# Fitting a minibinder to a charged, partly nonpolar site on methylmalonyl-CoA mutase

This site on a bacterial methylmalonyl-CoA mutase posed a problem of mixed chemistry. Its loops set aspartates beside aromatic rings, while a neighboring helix carried a nonpolar patch between a lysine and a glutamate. Covering such a surface buries hydrophobic groups, but also strips water from charges that then need partners.

Target sequence: MPDERKIRVLLSRDDWYHQRGYWVIASALKDAGFEVVLGGIQTPVDIVQTALEEDVDVVGYRIMDGAPKVLLPILFEEMEKRGGRDIPVVVGGIVPEKEETVLRELGVRDVFHPYSPLQEITERIRRIAMERRRSRSDSEDEKP

Starting binder, 88 residues in three helices: MSKEAEKALKEVKEQLKEAEKKLKEYREGKLDYPPQKVGNVVKTAILAYEHAVKKLKPGDKEIAEELKKVKKSLFKLHDETMEEIKKQ

Predicted complex (target, then binder):
């Protein structure tokens, strides 16, 4: 049977100024039945720490001020070091179109722009999370 | 010379230039947003610096010297940005 526990999403951001969009996304996820861990303003290292402590299904990182090409390699390197590289990462906010391909090559599972419809965001995050949950359930069945 | 460290140094220099540009634009009144936004750009440059330091290997002496110069510029930029934030 599929796991029916709420999907847990860590929602973190790099900026304090553009708060409205962060809260709109958090509210949409909660309304769609997700459990939202509000990381607030976090560095990539803090994001990985929280993601592991909270056992999240997905990391969402909203980047408005910084540079995704700086932040995401740091995040993935930290995940490789500490475990959790299998946790899908999605990026929102200001991502230049030409950088999107580089981010996906690094392992970013999806990129959302500021005008992305909220329903599309929640639906795509649900699919990504369920794919990971099914993969982890298979691995746990193989444990001694 | 390590290719990983050289690439990381180039990124730090790019981020430093961006942060310097952002502080200048803020001080000239060209940007209508709080100085904390400049602070976030500076923080990104500092993260790039720390990442580059972790990529250093024995024998990367020229890269290490460039990073020392960049570090001095970053400290100055950070202090200047914090002064703008304190003015609020």
């Amino acid at each position: 049977m599929p796991d029916e526990r709420k999907i847990r999403v860590l929602l973190s951001r790099d900026d304090w100024y553009h708060q409205r969009g962060y809260w709109v996304i958090a509210s949409a996820l909660k309304d769609a039945g997700f459990e939202v861990v509000l990381g607030g303003i976090q560095t990539p290292v803090d994001i990985v720490q929280t993601a592991l402590e909270e056992d999240v299904d997905v990391v969402g990182y909203r980047i408005m001020d910084g540079a995704p090409k700086v932040l995401l390699p740091i995040l993935f390197e930290e995940m490789e070091k500490r475990g959790g590289r299998d946790i899908p990462v999605v990026v929102g906010g200001i991502v230049p179109e030409k950088e999107e391909t580089v981010l996906r090559e690094l392992g970013v599972r999806d990129v959302f722009h500021p005008y992305s419809p909220l329903q599309e965001i929640t639906e795509r995050i649900r699919r990504i999370a369920m794919e990971r949950r099914r993969s982890r359930s298979d691995s746990e069945d193989e444990k001694p | 010379m390590s290719k990983e460290a050289e690439k990381a140094l180039k990124e730090v220099k790019e981020q430093l230039k961006e942060a310097e540009k952002k502080l200048k634009e803020y001080r000239e009144g060209k940007l209508d947003y709080p100085p904390q936004k400049v602070g976030n750009v500076v923080k990104t440059a500092i993260l790039a610096y720390e990442h580059a330091v972790k990529k250093l290997k024995p024998g990367d002496k020229e890269i290490a010297e460039e990073l020392k110069k960049v570090k001095k510029s970053l400290f100055k930029l950070h202090d200047e940005t914090m002064e703008e934030i304190k003015k609020q």

All structures and effects on binding described here came from prediction, with nothing measured at the bench.

At the start, the binder's helix 2 ran from the target's W16 and D65, across V70, to E77, while helix 1 met the target's K69 and V70. Each step mutated the best design so far, called the parent.

## Step 1: K55Y

If tested, K55Y was expected to come out behind the parent. On helix 2, the binder's K55 had formed a salt bridge with target E77, and tyrosine replaced it with a hydrogen bond. In this background, the neutral contact apparently did not repay the lost charge pair. The parent stayed.

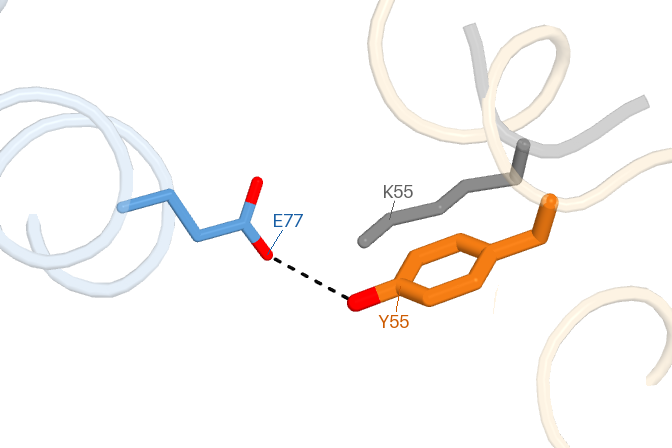
K55Y beside target E77, with the old side chain in gray, the new one in orange and the target in blue. Only one of the repeated predictions is pictured each time, with dashes for its possible hydrogen bonds; the discussion ignores those that don't recur across predictions.

## Step 2: M1P/K37T

With the parent as the baseline, M1P/K37T raised predicted affinity. Position 1 had no lasting target contact in either form. On helix 2, threonine gave up K37's hydrogen bond to target H18 and salt bridge with target D65, but still rested against D65. A shorter side chain may have been cheaper to immobilize, though neither mutation was tried alone. Both were carried forward.

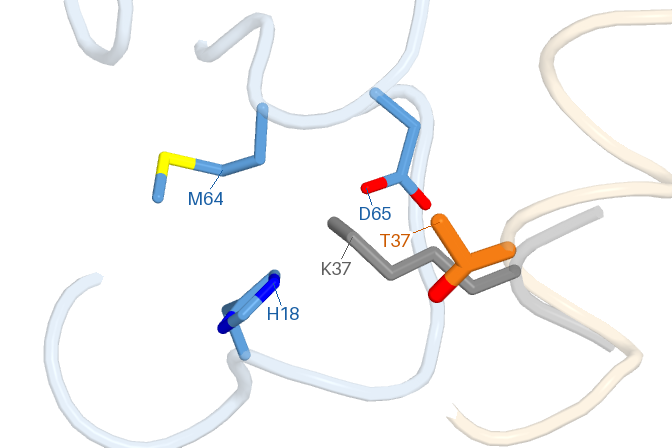
K37T with target H18, M64 and D65.

## Step 3: K43E

The binder with K43E was a far weaker predicted hit than the parent. K43, on helix 2, had only grazed target T43, and glutamate made no persistent contact. So small a change did not explain the loss, although added negative charge may have been unwelcome near the site's aspartates. Lysine was retained.

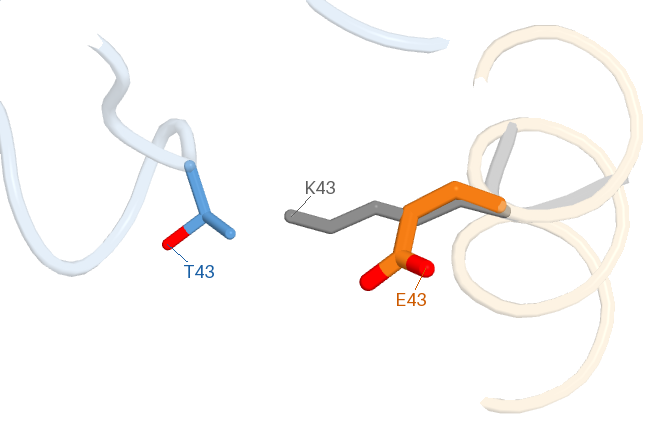
K43E beside target T43.

## Step 4: E14R

E14R was predicted to impair binding severely. On helix 1, E14 had formed a salt bridge with target K69, and arginine put a positive charge beside that lysine instead. The binder's E11 also lost its packing and salt bridge with K69, and its P34 came away from target W16. Local repulsion seemed to have unsettled the wider interface, and the mutation was dropped.

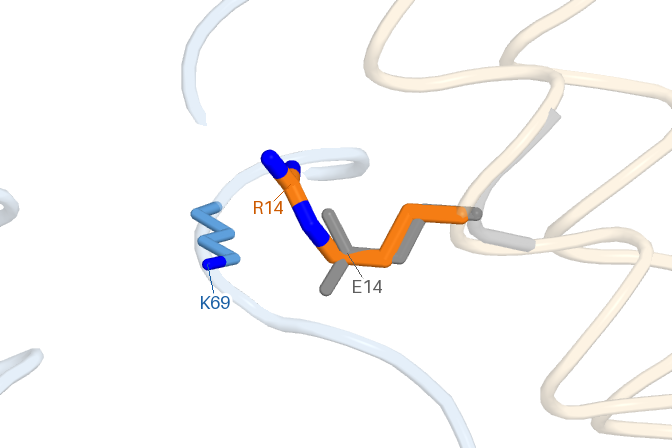
E14R beside target K69.

## Step 5: T44M/L47Y

In the T44M/L47Y variant, modelled binding was far weaker than in the parent. In the middle of helix 2, T44 had sat against target G66, A67 and V70, while L47 brushed target P44, L71 and I74. The variant could not be placed reliably, so its contacts were unknown. Either larger side chain might have held the helix off this surface. Neither was kept.

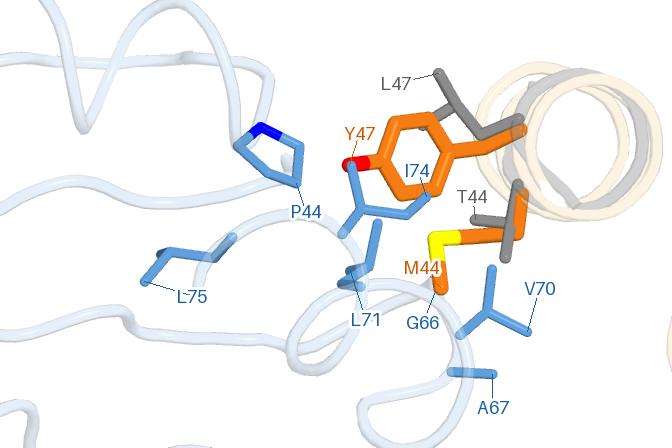
T44M/L47Y laid onto the parent's pose, with target residues including P44, G66, A67, V70 and I74.

## Step 6: E11R/Q36I/A48T/K54Q

Put to a test, E11R/Q36I/A48T/K54Q was expected to finish far behind the parent. The binder's E11 had paired with target K69, its Q36 had lain against target W16, and its A48 against target V70; K54 had no regular partner. No trustworthy complex emerged. Charge reversal beside K69 was a plausible cause, as in step 4, but could not be separated from the other changes. The parent stood.

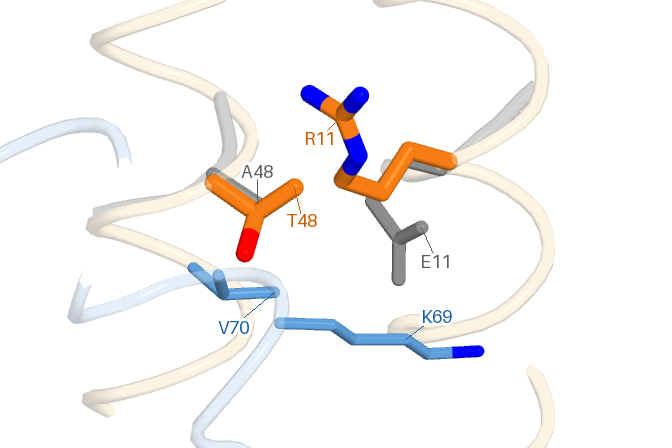
E11R and A48T superimposed on the parent's pose, with target K69 and V70.

## Step 7: Q36M/T37Y

Relative to the parent, Q36M/T37Y sharply lowered computed affinity. These residues near the start of helix 2 had packed against target W16 and D65, respectively, and the variant found no convincing orientation. A tyrosine ring may have crowded the loop around D65, or methionine may have suited the tryptophan less well than glutamine. Both were discarded.

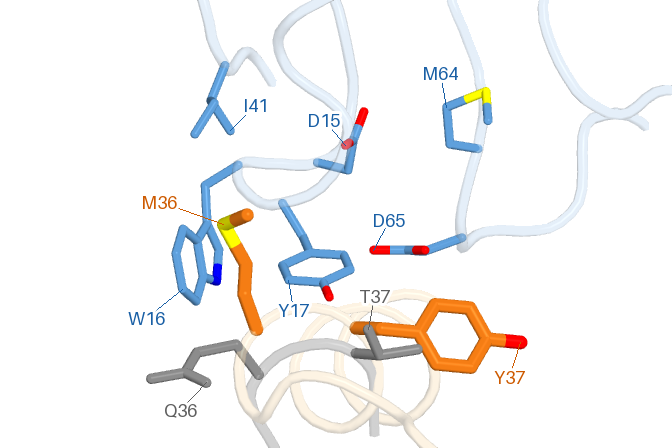
Q36M/T37Y laid onto the parent's pose, with target residues including W16, Y17 and D65.

## Step 8: E11R/N40S

The E11R/N40S binder was predicted to be a much weaker hit than the parent. It gave up the glutamate that paired with target K69, along with the helix 2 asparagine that packed against and hydrogen-bonded to target D65. Its placement was uncertain. Arginine could have repelled K69 and serine could have fallen short of D65, so neither could be singled out. The parent remained.

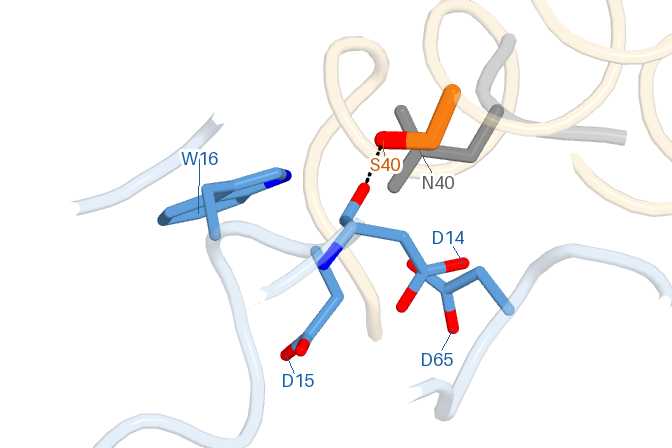
N40S with target D14, D15, W16 and D65.

## Step 9: A8L

A8L probably improved binding, according to the prediction. Neither alanine nor leucine at this helix 1 position held a contact with the target. Elsewhere, the binder's E4 came near the like charge of target E77, and its P34 lost contact with target W16, so the contacts did not explain the gain. Leucine may have improved the binder's own packing. It joined the parent.

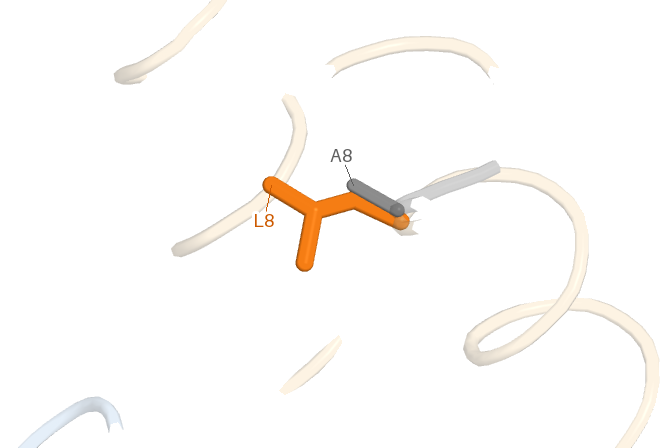
A8L, with no target residue near enough to draw.

## Step 10: N40W/V41E

In the N40W/V41E variant, the computed association was far weaker than in the parent. Tryptophan spread over target D14, I41, T43 and D65 and hydrogen-bonded to D14, but N40's hydrogen bond to D65 was gone, and the binder's T44 lost contact with target A67. Binder position 41 still skimmed D65, now with an acidic side chain. The broader contact apparently could not offset a disturbed fit, an unfavorable charge or both. The pair was dropped.

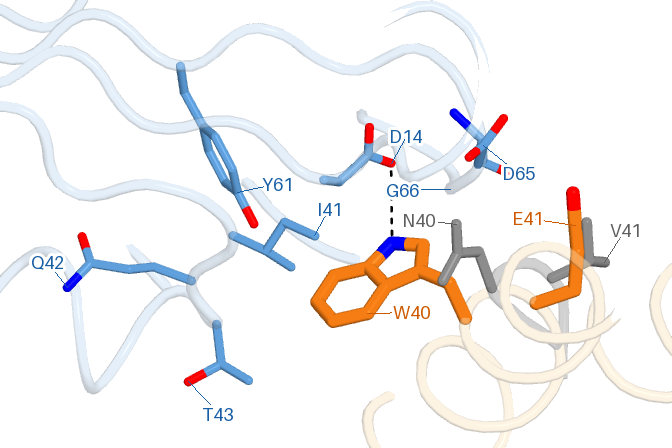
N40W/V41E among target residues including D14, I41, T43 and D65.

## Step 11: T37K/T44D/H51R/I63L

In an experiment, T37K/T44D/H51R/I63L would be expected to trail the parent by a wide margin. The binder's T37 had touched target D65, its T44 target G66, A67 and V70, and its H51 had packed against target I74 and E77, hydrogen-bonding to the latter. I63, on helix 3, lay outside the interface. With no dependable complex to inspect, burial of aspartate at position 44 was only a likely suspect. Nothing was carried forward.

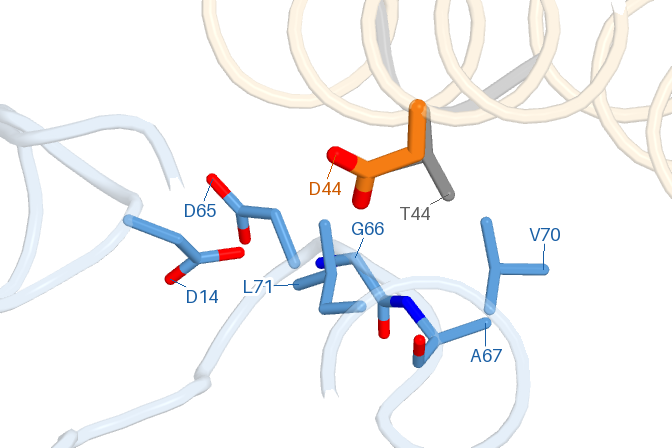
T44D placed on the parent's pose, with target residues including D65, G66, A67 and V70.

## Step 12: E25L

Against the parent, E25L left predicted affinity at about baseline. This helix 1 position did not engage the target as either glutamate or leucine, consistent with a neutral result. The binder's T37 stopped packing against target D65 at no evident cost. The parent was unchanged.

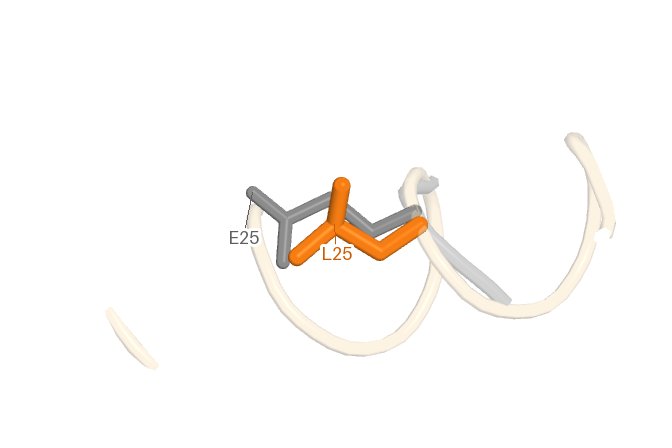
E25L, with no target residue within drawing distance.

## Step 13: K55Y

The binder with K55Y was now a predicted hit comparable to the parent. Tyrosine again exchanged the salt bridge with target E77 for a hydrogen bond, but this time it also packed against that glutamate. The packing may have made up the deficit seen in step 1, before the parent had acquired M1P, A8L and K37T. With no clear gain, lysine stayed.

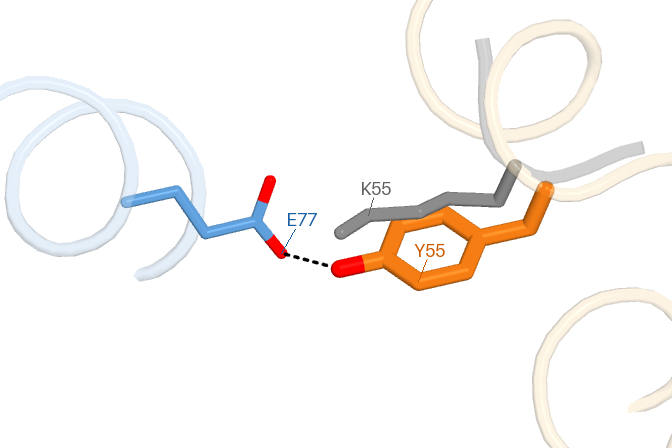
K55Y next to target E77.

## Step 14: T44D/A48L/E50K/E80K

T44D/A48L/E50K/E80K was computed to impair binding badly. The binder's T44 and A48 had both lain against target V70, whereas E50 on helix 2 and E80 on helix 3 had no stable target contacts. The variant had no well-defined binding mode. Aspartate is costly to dehydrate on a nonpolar patch, and leucine may have overfilled alanine's space, though neither effect was isolated. The parent was kept.

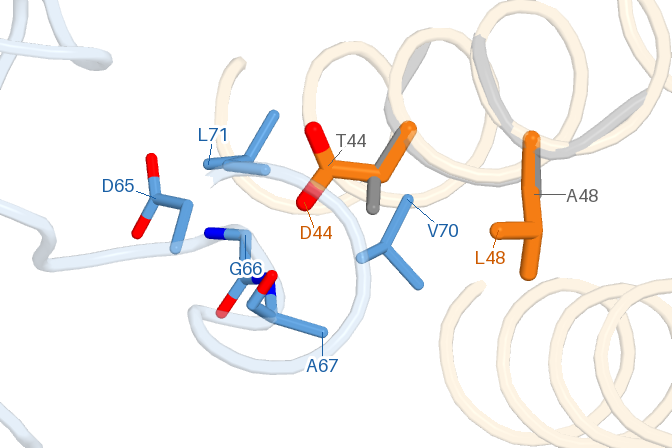
T44D and A48L laid onto the parent's pose, with target D65, G66, A67, V70 and L71.

## Step 15: E25L/R27E/K55Y/H78K

In the E25L/R27E/K55Y/H78K variant, predicted binding was stronger than in the parent. Of the new residues, only Y55 met the target, replacing the salt bridge to E77 with a hydrogen bond and packing. Positions 25 and 27 on helix 1 and 78 on helix 3 stayed out of the interface.

E25L and K55Y had each been about neutral on this same parent, so the gain presumably came from R27E, H78K or the combination. The contacts could not say which. All four were carried forward.

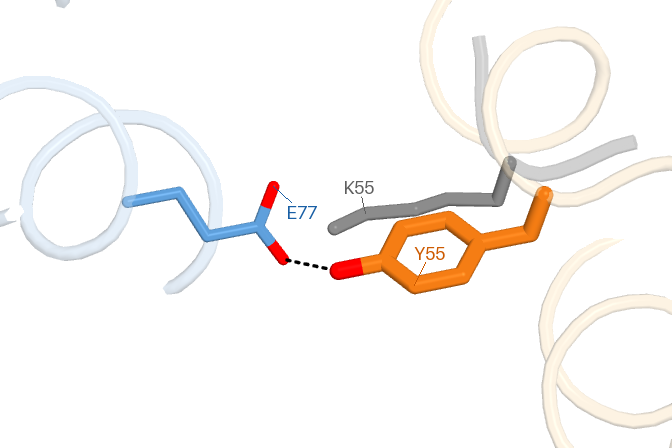
K55Y with target E77.

## Step 16: E11S/E14F/K43R/A48L

If assayed, E11S/E14F/K43R/A48L was expected to fall far short of the parent. It removed the helix 1 glutamates that paired with target K69, enlarged the alanine facing target V70, and preserved the positive charge near target T43. No credible arrangement on the target was found. Leaving K69 without acidic partners and crowding V70 were both reasonable explanations. The parent held.

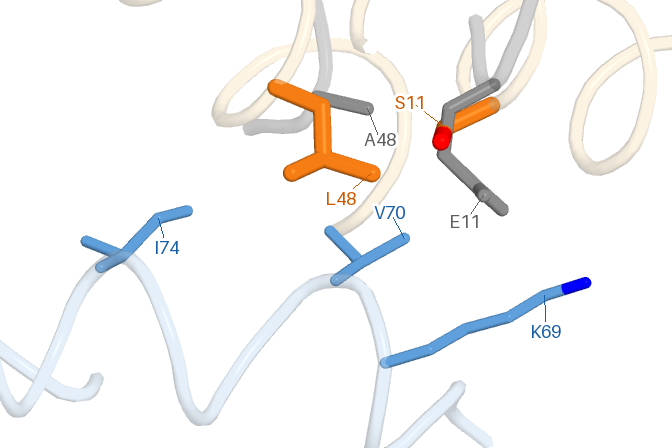
E11S and A48L superimposed on the parent's pose, with target K69, V70 and I74.

## Step 17: N40K/Y55A

Compared with the parent, N40K/Y55A greatly reduced modelled affinity. The binder's N40 and Y55 had hydrogen-bonded to and packed against target D65 and E77, respectively. Lysine might look like a natural partner for D65, yet the variant could not be positioned with confidence. It may have been too long for asparagine's place, while alanine would have offered E77 little. Neither was adopted.

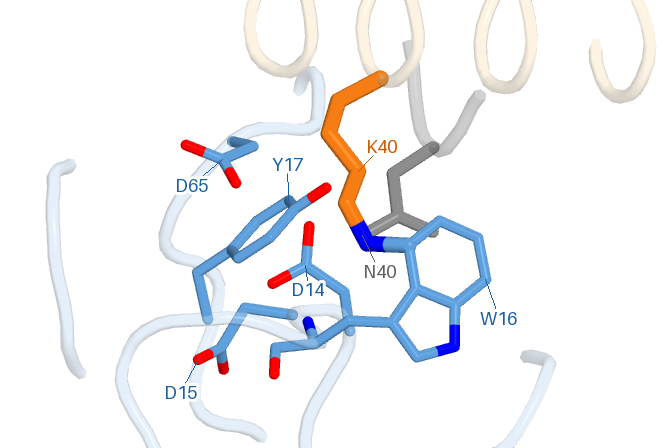
N40K placed on the parent's pose, with target D14, D15, W16, Y17 and D65.

## Step 18: E11D/T37W/K43Q/A48M

The binder with E11D/T37W/K43Q/A48M was a far poorer predicted hit than the parent. The mutations shortened an acid paired with target K69, added bulk opposite target D65 and V70, and neutralized the lysine near target T43. The resulting complex was too uncertain to read. Crowding at binder positions 37 and 48 would fit the earlier steps, but any of the changes could have contributed. The parent was retained.

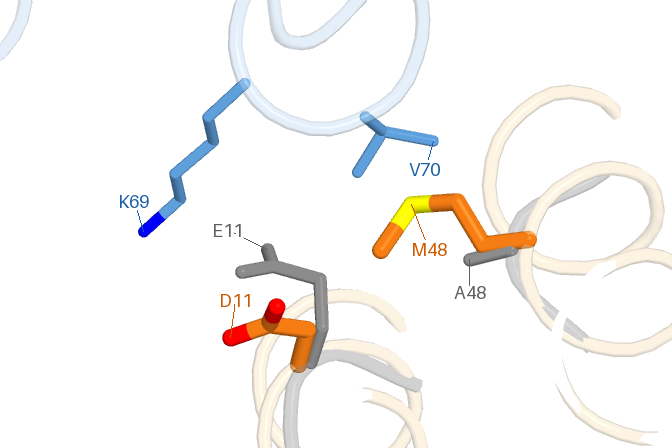
E11D and A48M laid onto the parent's pose, with target K69 and V70.

## The best design and what the target favored

The best design came from step 15 and carried M1P/A8L/E25L/R27E/K37T/K55Y/H78K. It was predicted to bind far better than the start, through a confidently modelled interface.

Final sequence: PSKEAEKLLKEVKEQLKEAEKKLKLYEEGKLDYPPQTVGNVVKTAILAYEHAVKYLKPGDKEIAEELKKVKKSLFKLKDETMEEIKKQ

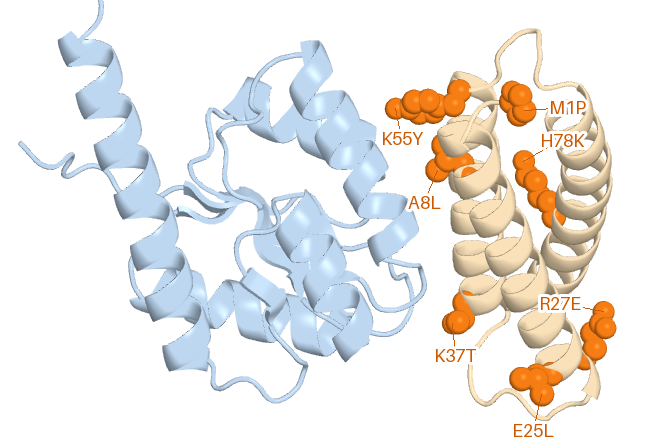
The final complex, with the target in pale blue, the binder in pale orange and the side chains that differ from the start as orange spheres.

Only two retained mutations, K37T and K55Y, touched the target. The predictions favored preserving the center of the interface while varying its edges and the supporting helices, as with leucine at position 8.

On helix 1, they favored glutamates at 11 and 14 facing target K69, with Q15 against target V70. On helix 2, they favored N40 hydrogen-bonding to target D65, and small, uncharged T44 and A48 over the patch formed by target G66, A67 and V70. The binder's H51 spanned target I74 and E77, while its Y33, P34 and Q36 covered the target's aromatic loop from W16 to H18. There was some latitude at binder position 37, which took lysine or threonine, and at 55, which took lysine or, depending on the background, tyrosine.

The clearest things to avoid were charge reversals at binder positions 14 and 43, each enough alone for a large predicted loss. On the weaker evidence of combined mutations, the predictions also disfavored replacing the binder's E11 or N40, placing large rings at 37, and adding charge at 44 or bulk at 44 and 48.